Mutating a minibinder against a CSD domain-containing protein

The target was a CSD domain-containing protein, or possibly one domain of it: MTEDKYDVQADGQRVNGTVKWFDPVKGFGFVLSDSGGPDILLHANVLRNFGQSSVADGAGIEVTVQQTTRGMQALVVHAINPPEGAQAAPLADFDDVDPEVMRSAPLEPARVKWFDKAKGFGFANVFGRSEDVFIHVEVLRRSGLADLQPGEALGIRVIDGKRGRMATEVTAWEAALSQS

The starting binder was: SRFFSAEQEDLIMSIAFELWEQWQNTDGEIARIYKRLLRRHVEFYRPYIPYMENKKAIDLLRWVLDMLENDPNQ

Co-folded model of the target and the binder:
């Protein structure tokens, strides 16, 4: 079973929408199309093909959709943008950091060690380095992500923060590769 | 909710999604069986939807019901 079995019946339309919600444990969520119509089912496999295991409520999303007898479904995710207001909660850990320094930190490959959505933080390790990098949930949400799974590949920008090595930005690994 | 615990509403959703996935990934006679099981499941819970509290379960059940009602081969 692959996403490619649907190419024979694909009649895709590219739409912009907003993530209503996504449940990475159940493996699906829904997208609200900007142009109206039925909610679009977003299956975890389609999101994973984009390079993410999760997506935040309210994130902007661009998808190719297919109306089928089995429902309106996303076939391909093309882009995910952070939800409006994702930057509403300031992070005190970054209060003294020059914004230019934060943006100038290199994007490095990393893997998720663990993330606890209920507690609002987790850790990743940069490839080739042993130190844990702290990831706050608000940094995650600024990138359009809602959660992380152990072993998930990411791009992260890292600084020395008050509590040690801290992520200032998290991106899907595939999106990080396309930017290089 | 009035009729179901949080755990029961979660299970109602999980069963619906599993049946839909099986339907999505099969053809022919097997797909028709899963479609029938899915329809029976969601139709049984249709009158309870206004009383459910699990937003995700409500969204899935409504999405399936709307899809099945608009199926020209019903």
């Amino acid at each position: 079973m692959t996403e490619d079995k649907y190419d024979v019946q694909a009649d895709g339309q590219r739409v912009n929408g907003t993530v209503k919600w996504f449940d990475p444990v159940k493996g699906f969520g829904f997208v609200l199309s900007d142009s109206g119509g039925p909610d679009i089912l977003l299956h975890a496999n389609v999101l994973r093909n984009f390079g993410q295991s999760s997506v935040a409520d309210g994130a902007g999303i661009e998808v190719t959709v297919q109306q089928t007898t089995r429902g309106m479904q996303a076939l391909v995710v093309h882009a995910i943008n952070p939800p409006e207001g994702a930057q509403a909660a300031p992070l005190a850990d970054f209060d003294d950091v020059d914004p230019e320094v934060m943006r100038s930190a290199p994007l490095e490959p990393a893997r998720v060690k663990w993330f606890d959505k209920a507690k609002g933080f987790g850790f990743a390790n940069v490839f080739g380095r042993s130190e844990d990098v702290f990831i706050h949930v608000e940094v995650l949400r600024r990138s359009g992500l809602a959660d992380l799974q152990p072993g998930e590949a990411l791009g992260i920008r890292v600084i020395d923060g008050k509590r040690g090595r801290m992520a200032t930005e998290v991106t899907a690994w595939e999106a990080a590769l396309s930017q290089s | 909710s009035r009729f179901f615990s949080a755990e029961q509403e979660d299970l109602i959703m999980s069963i619906a999604f599993e049946l839909w996935e099986q339907w999505q990934n099969t053809d022919g006679e097997i797909a028709r069986i899963y479609k029938r099981l899915l329809r029976r499941h969601v139709e049984f819970y249709r009158p309870y939807i206004p009383y459910m509290e699990n937003k995700k379960a409500i969204d899935l059940l409504r999405w399936v019901l709307d899809m099945l009602e608009n199926d020209p081969n019903q």

All structures and binding outcomes described here were predicted by a computer model, and none was measured.

Round 1. Per the model, aspartate in place of Trp20, on the binder's first helix, probably lowered affinity sharply. The tryptophan had rested against the target's Leu41 and Gln73 and hydrogen-bonded to the backbone of its Arg70. With aspartate, the binder could not be placed reliably. A small, charged side chain presumably could replace neither the broad ring nor its hydrogen-bond donor. The starting design remained the baseline, the best design so far.

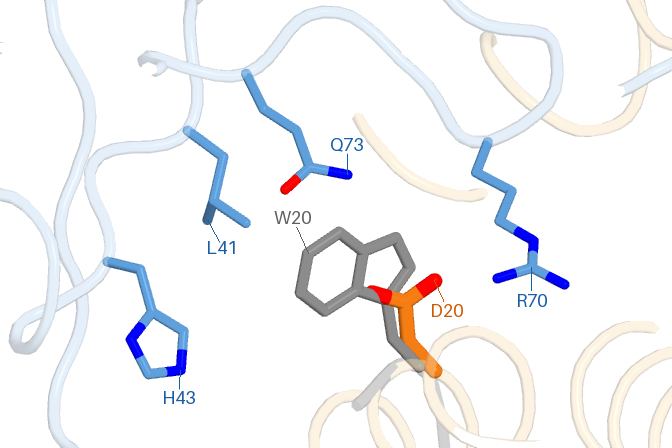
Aspartate (orange) in place of Trp20 (gray), with target residues Leu41, His43, Arg70 and Gln73 in blue. Here and below, any dashes link polar atoms that lie close in one sampled model; the text counts only contacts that most of the models share.

Round 2. With leucine in place of Met13 on the first helix and tyrosine in place of Trp63 on the third, the binder was expected to bind far less tightly. Met13 had touched the target's Lys26 and Phe28, while Trp63 had lain across its Phe30, Asp39, Leu41 and Gly71. No dependable bound structure emerged, so neither mutation could be singled out, and both were dropped.

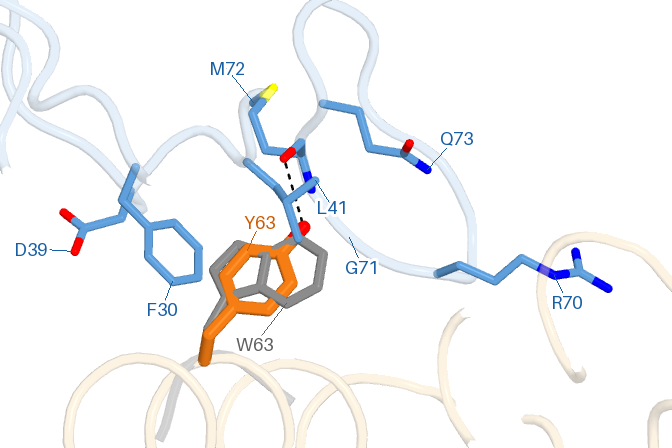
Tyrosine in place of Trp63, with target residues including Phe30, Asp39, Leu41 and Gly71.

Round 3. As long as it carried aspartate in place of Glu21 and asparagine in place of Gln24, the binder was predicted to outbind the baseline. Each mutation shortened a first-helix side chain by one carbon and preserved its chemistry. Position 21 still hydrogen-bonded to the target's His43, and position 24 to its Gln73 and Arg70. Shorter side chains may give up less freedom on binding, but the contacts showed no clear cause. The pair entered the baseline together.

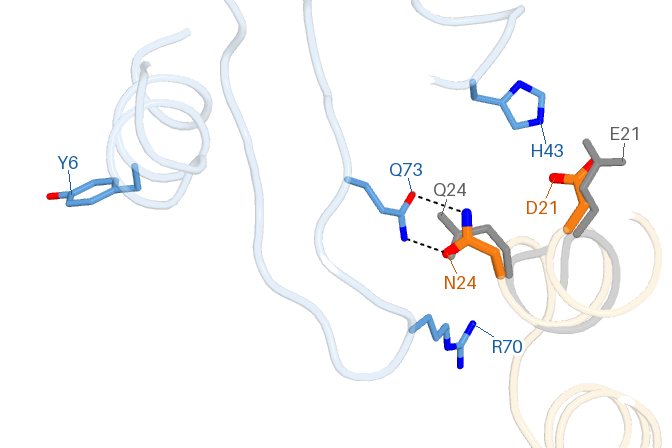
Aspartate in place of Glu21 and asparagine in place of Gln24, with the target's Tyr6, His43, Arg70 and Gln73.

Round 4. In the model, methionine in place of Lys56 and glutamate in place of Asp59, both on the third helix, probably cut affinity greatly. Methionine lost the salt bridge to the target's Asp23. Glutamate kept its links to the target's Lys20 and Trp21, but left Phe30 and came near the negatively charged Asp39. Lost attraction, new repulsion or both could have been responsible. Neither mutation was kept.

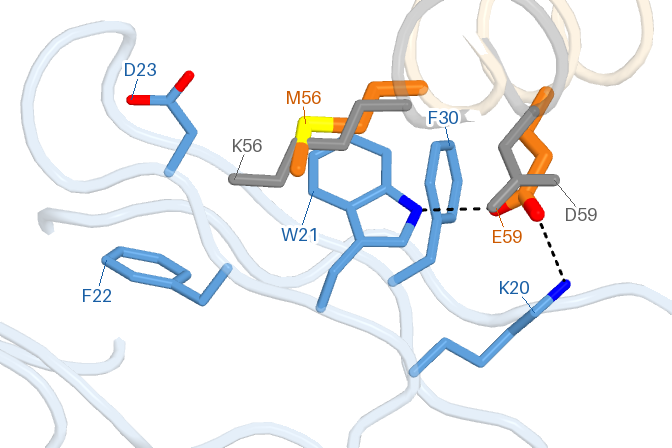
Methionine in place of Lys56 and glutamate in place of Asp59, with the target's Lys20, Trp21, Asp23 and Phe30.

Round 5. With histidine in place of Met67 on the third helix, much weaker binding was expected. Methionine had lain along the target loop of Thr69, Arg70 and Gly71, and histidine no longer reached Thr69. A flexible, nonpolar chain may have followed this loop better than a rigid, polar ring, although the visible change was small for so large an effect. Met67 stayed.

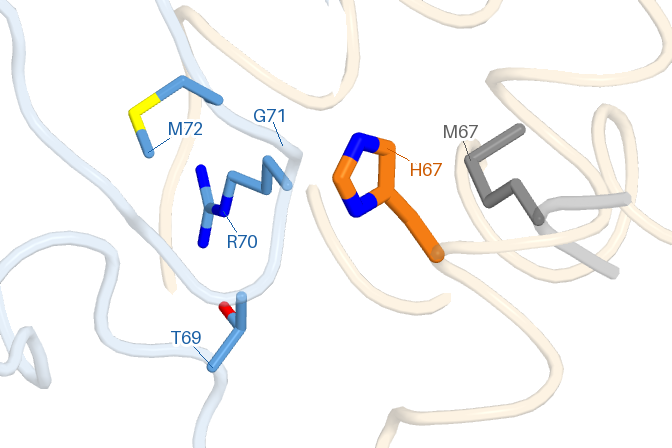
Histidine in place of Met67, with the target's Thr69, Arg70, Gly71 and Met72.

Round 6. Carrying tyrosine in place of Trp20 and serine in place of Thr26, in the loop after the first helix, the binder was predicted to underperform the baseline. Tyrosine still met the target's Leu41 and hydrogen-bonded to its Arg70 and Gln73, and serine preserved a backbone bond to Arg70. Nearby, the binder's Phe17 traded the target's Gly27 for Leu41, and the binder's Asp27 lost its salt bridge to Arg70. These indirect shifts may have mattered. Both mutations were set aside.

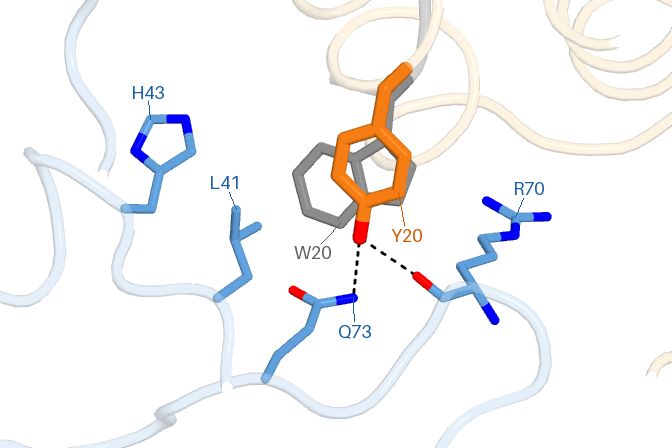
Tyrosine in place of Trp20, with the target's Leu41, His43, Arg70 and Gln73.

Round 7. Per the model, glycine in place of Phe17 on the first helix and methionine in place of Leu60 on the third probably reduced affinity steeply. Phe17 had covered the target's Gly27, Phe28 and His43, whereas glycine only grazed Phe28. Methionine retained leucine's contacts with the target's Phe28 and Phe30. Glycine, which removes the side chain and tends to destabilize helices, was the likelier cause, but it was not tested alone. The baseline stood.

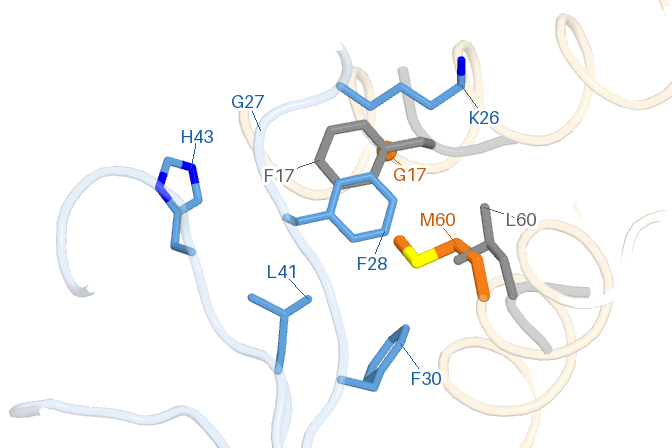
Glycine in place of Phe17 and methionine in place of Leu60, with the target's Gly27, Phe28, Phe30 and His43.

Round 8. With alanine in place of Trp63, the binder was expected to hold the target far more weakly. Tryptophan had spanned the target's Phe30, Asp39, Leu41, Gly71 and Met72 and hydrogen-bonded to the Asp39 backbone. Alanine reached only Phe30 and was discarded. This wide patch seemed to need a large ring system, a reading that also fitted round 2.

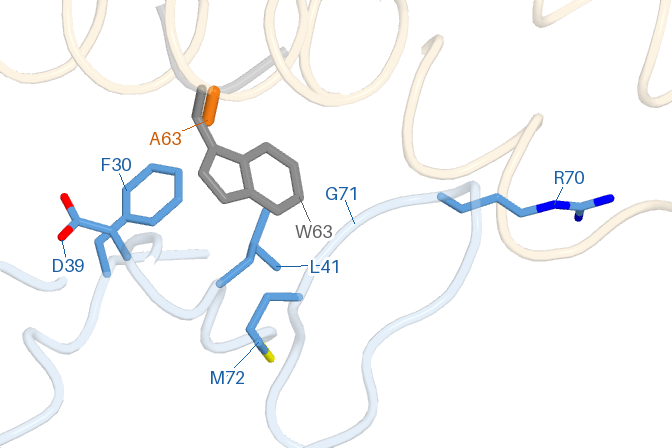
Alanine in place of Trp63, with the target's Phe30, Asp39, Leu41, Gly71 and Met72.

Round 9. When it included aspartate in place of Asn24, the binder fell below the baseline in predicted binding. Both residues hydrogen-bonded to the target's Gln73 and, through their own backbone, to its Arg70, so the contacts did not explain the loss. One possibility was that the new charge had no salt-bridge partner to repay its partial removal from water. Asn24 was retained.

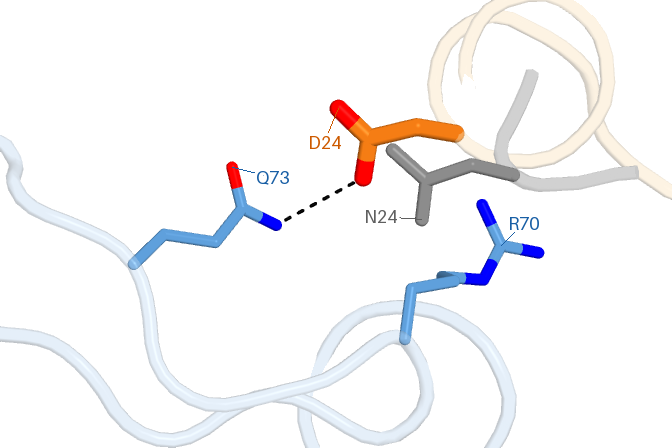
Aspartate in place of Asn24, with the target's Arg70 and Gln73.

Round 10. By the model's estimate, isoleucine in place of Lys56 probably lowered affinity. Isoleucine touched the target's Trp21, Asp23 and Phe28 but could not form lysine's salt bridge to Asp23. The binder's Ser14, Phe17 and Leu60 also lost contacts. Extra nonpolar packing apparently did not make up for these losses, and the lysine stayed.

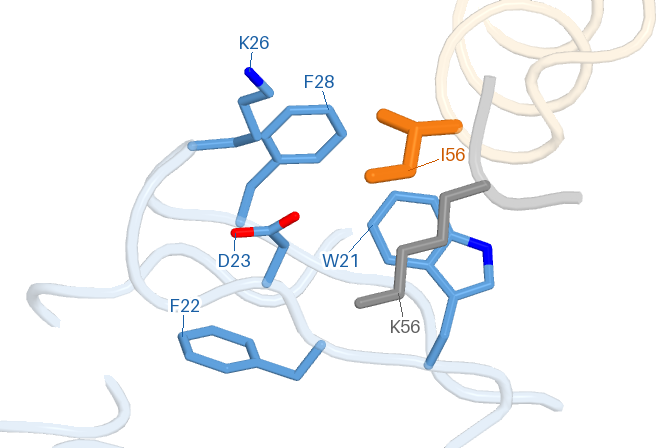
Isoleucine in place of Lys56, with target residues including Trp21, Asp23 and Phe28.

Round 11. With leucine in place of Asp10 on the first helix, the binder was expected to bind less tightly. Aspartate had formed a salt bridge with Lys26 in a target loop, which leucine hardly reached. As in the previous round, exchanging a paired charge for a hydrophobic group seemed to cost more than it returned. The mutation was dropped.

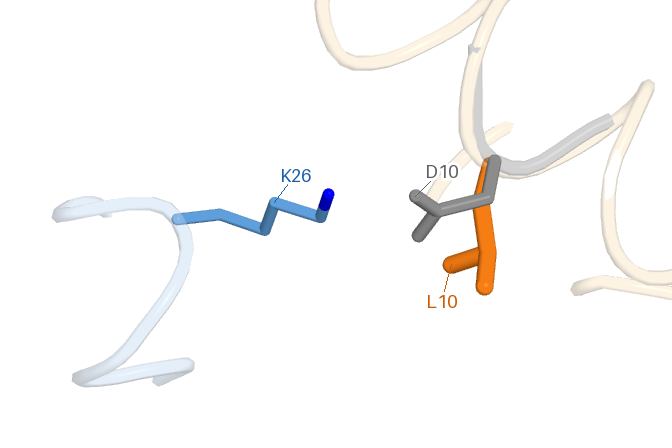
Leucine in place of Asp10, with the target's Lys26.

Round 12. As long as aspartate in place of Ser14 was included, the binder was predicted to bind more weakly than the baseline. This first-helix serine had hydrogen-bonded to the target's Lys26, and aspartate made a salt bridge there instead, so the contacts offered no obvious reason. Perhaps another negative charge, a helical turn from the binder's Asp10, brought more repulsion than benefit. Ser14 was kept.

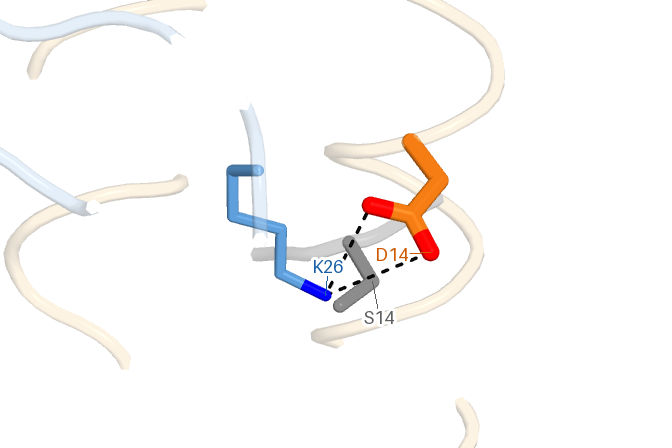
Aspartate in place of Ser14, with the target's Lys26.

Round 13. Per the model, tyrosine in place of Trp23, near the end of the first helix, probably boosted affinity. Tyrosine preserved the packing and backbone hydrogen bond with the target's Arg70 and added a hydrogen bond to its Glu3. Elsewhere, the binder's Asp59 and Asp71 settled against the target's Lys20 and Thr69, respectively. A ring tipped with a hydroxyl plausibly suited this charged surface. Tyr23 joined the baseline.

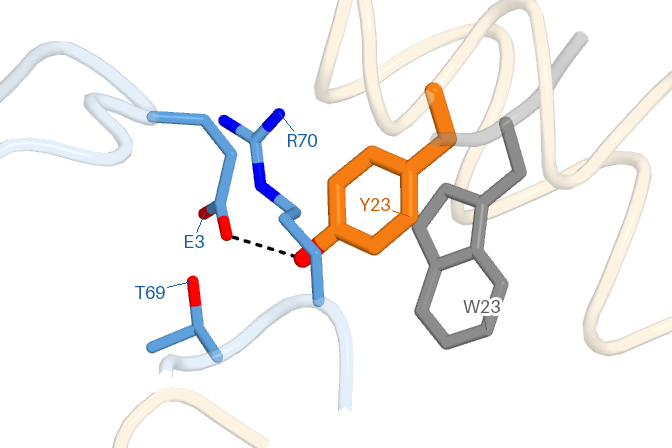
Tyrosine in place of Trp23, with the target's Glu3, Thr69 and Arg70.

Round 14. With serine in place of Thr26, now alone, the binder was expected to bind about as tightly as before. This loop residue bonded to the target's Arg70 through its backbone, which serine could supply equally well. The result pointed to tyrosine at position 20 as the likelier liability in round 6, though the baseline had since changed. Thr26 remained.

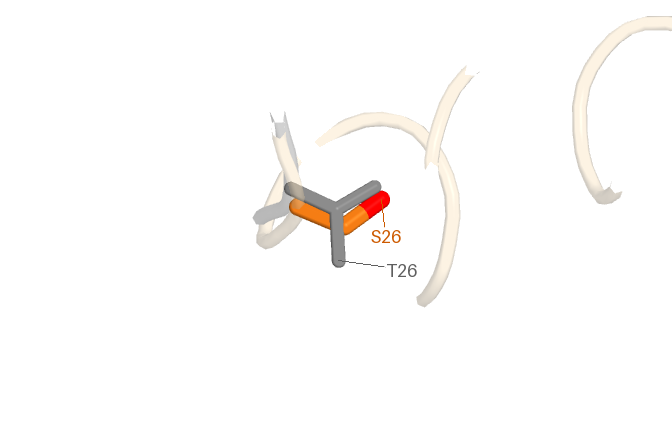
Serine in place of Thr26, with no target residue near enough to be drawn.

Round 15. Given tyrosine in place of Lys55 on the third helix, the binder was predicted to outbind the baseline. Lysine had made no lasting contact with the target, whereas tyrosine lay against the target's Trp21. Bringing two aromatic rings together probably buried more surface without sacrificing an existing interaction. Tyr55 was carried forward.

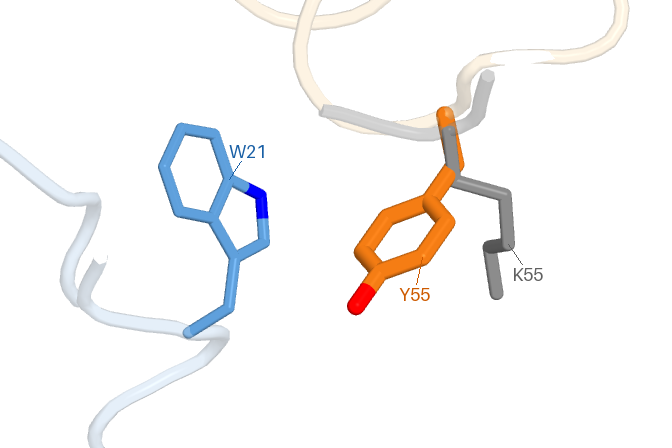
Tyrosine in place of Lys55, with the target's Trp21.

Round 16. According to the model, aspartate in place of Asn24, tried again on the newer baseline, probably left affinity about the same. Aspartate kept the hydrogen bond to the target's Gln73 and, unlike in round 9, formed a salt bridge with its Lys5. Meanwhile the binder's Asp71 lost touch with the target's Thr69. Gains and costs may have cancelled in this new context, and Asn24 stayed.

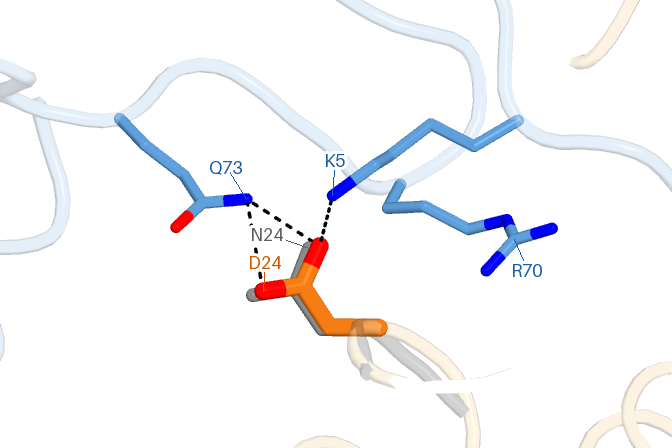
Aspartate in place of Asn24, with the target's Lys5, Arg70 and Gln73.

Round 17. With glutamate in place of Asn24, weaker binding was expected. Glutamate also reached the target's Lys5 and Gln73, and the binder's Asp71 again left the target's Thr69. This time, however, the binder's Tyr23 lost a hydrogen bond to the target's Arg70 as well. The longer side chain may have disturbed its neighbor, and it was not adopted.

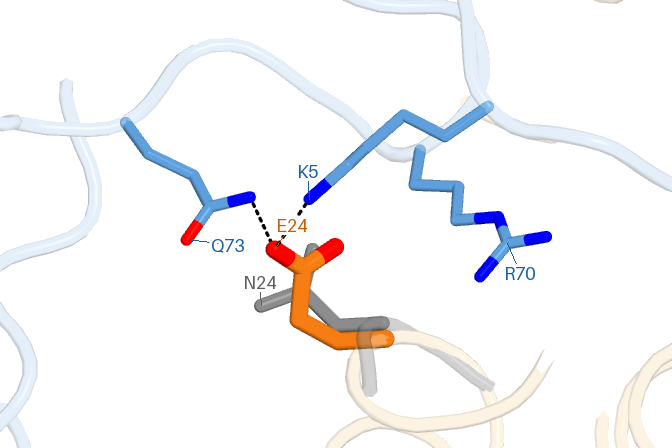
Glutamate in place of Asn24, with the target's Lys5, Arg70 and Gln73.

Round 18. Carrying glutamate in place of Lys56, the binder was predicted to underperform the baseline. Contact with the target's Trp21 survived, but a negative charge now faced its Asp23 where the salt bridge had been. Every replacement tried for Lys56 had removed that bridge, which suggested that the positive charge mattered. The lysine was kept.

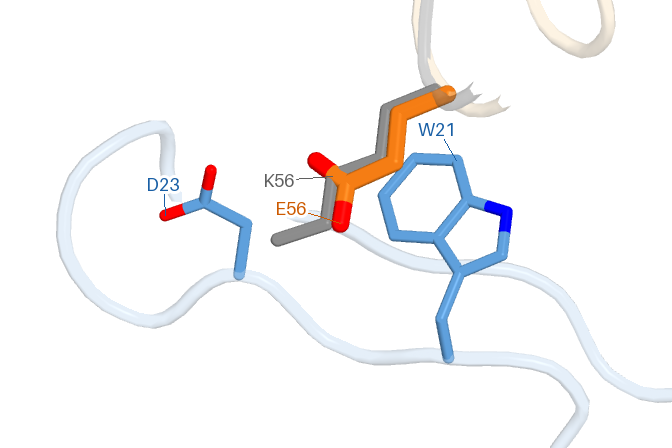
Glutamate in place of Lys56, with the target's Trp21 and Asp23.

The best design was the baseline set in round 15. It carried Asp21, Tyr23, Asn24 and Tyr55, had a confidently modelled interface, and was predicted to bind far better than the starting binder.

Its sequence was: SRFFSAEQEDLIMSIAFELWDQYNNTDGEIARIYKRLLRRHVEFYRPYIPYMENYKAIDLLRWVLDMLENDPNQ

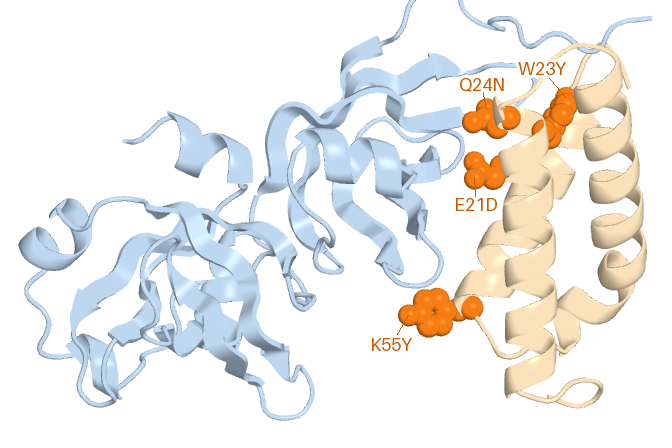
The final complex, with the target in pale blue, the binder in pale orange and the side chains that differed from the start as orange spheres.

Taken together, the predictions favored large hydrophobic side chains over the target's strands, around its Phe28, Phe30 and Leu41. The binder's Trp20 and Trp63, and probably Phe17, carried this core, with Met13 and Leu60 alongside and flexible Met67 against the target's Arg70 loop. Tyrosine was favored at binder position 55, against the target's Trp21, and at position 23, between its Glu3 and Arg70.

Around that core, the predictions favored matched charges, with the binder's Asp10 facing the target's Lys26 and the binder's Lys56 facing its Asp23. The binder's Asp59 paired with the target's Lys20 but was never varied alone. Short polar side chains did best at binder positions 14, 21 and 24. The changes to avoid, on these predictions, were shrinking the core aromatics, putting histidine at position 67, removing or reversing a paired charge, and adding an acid at position 14 or 24, where even a new salt bridge brought no computed gain.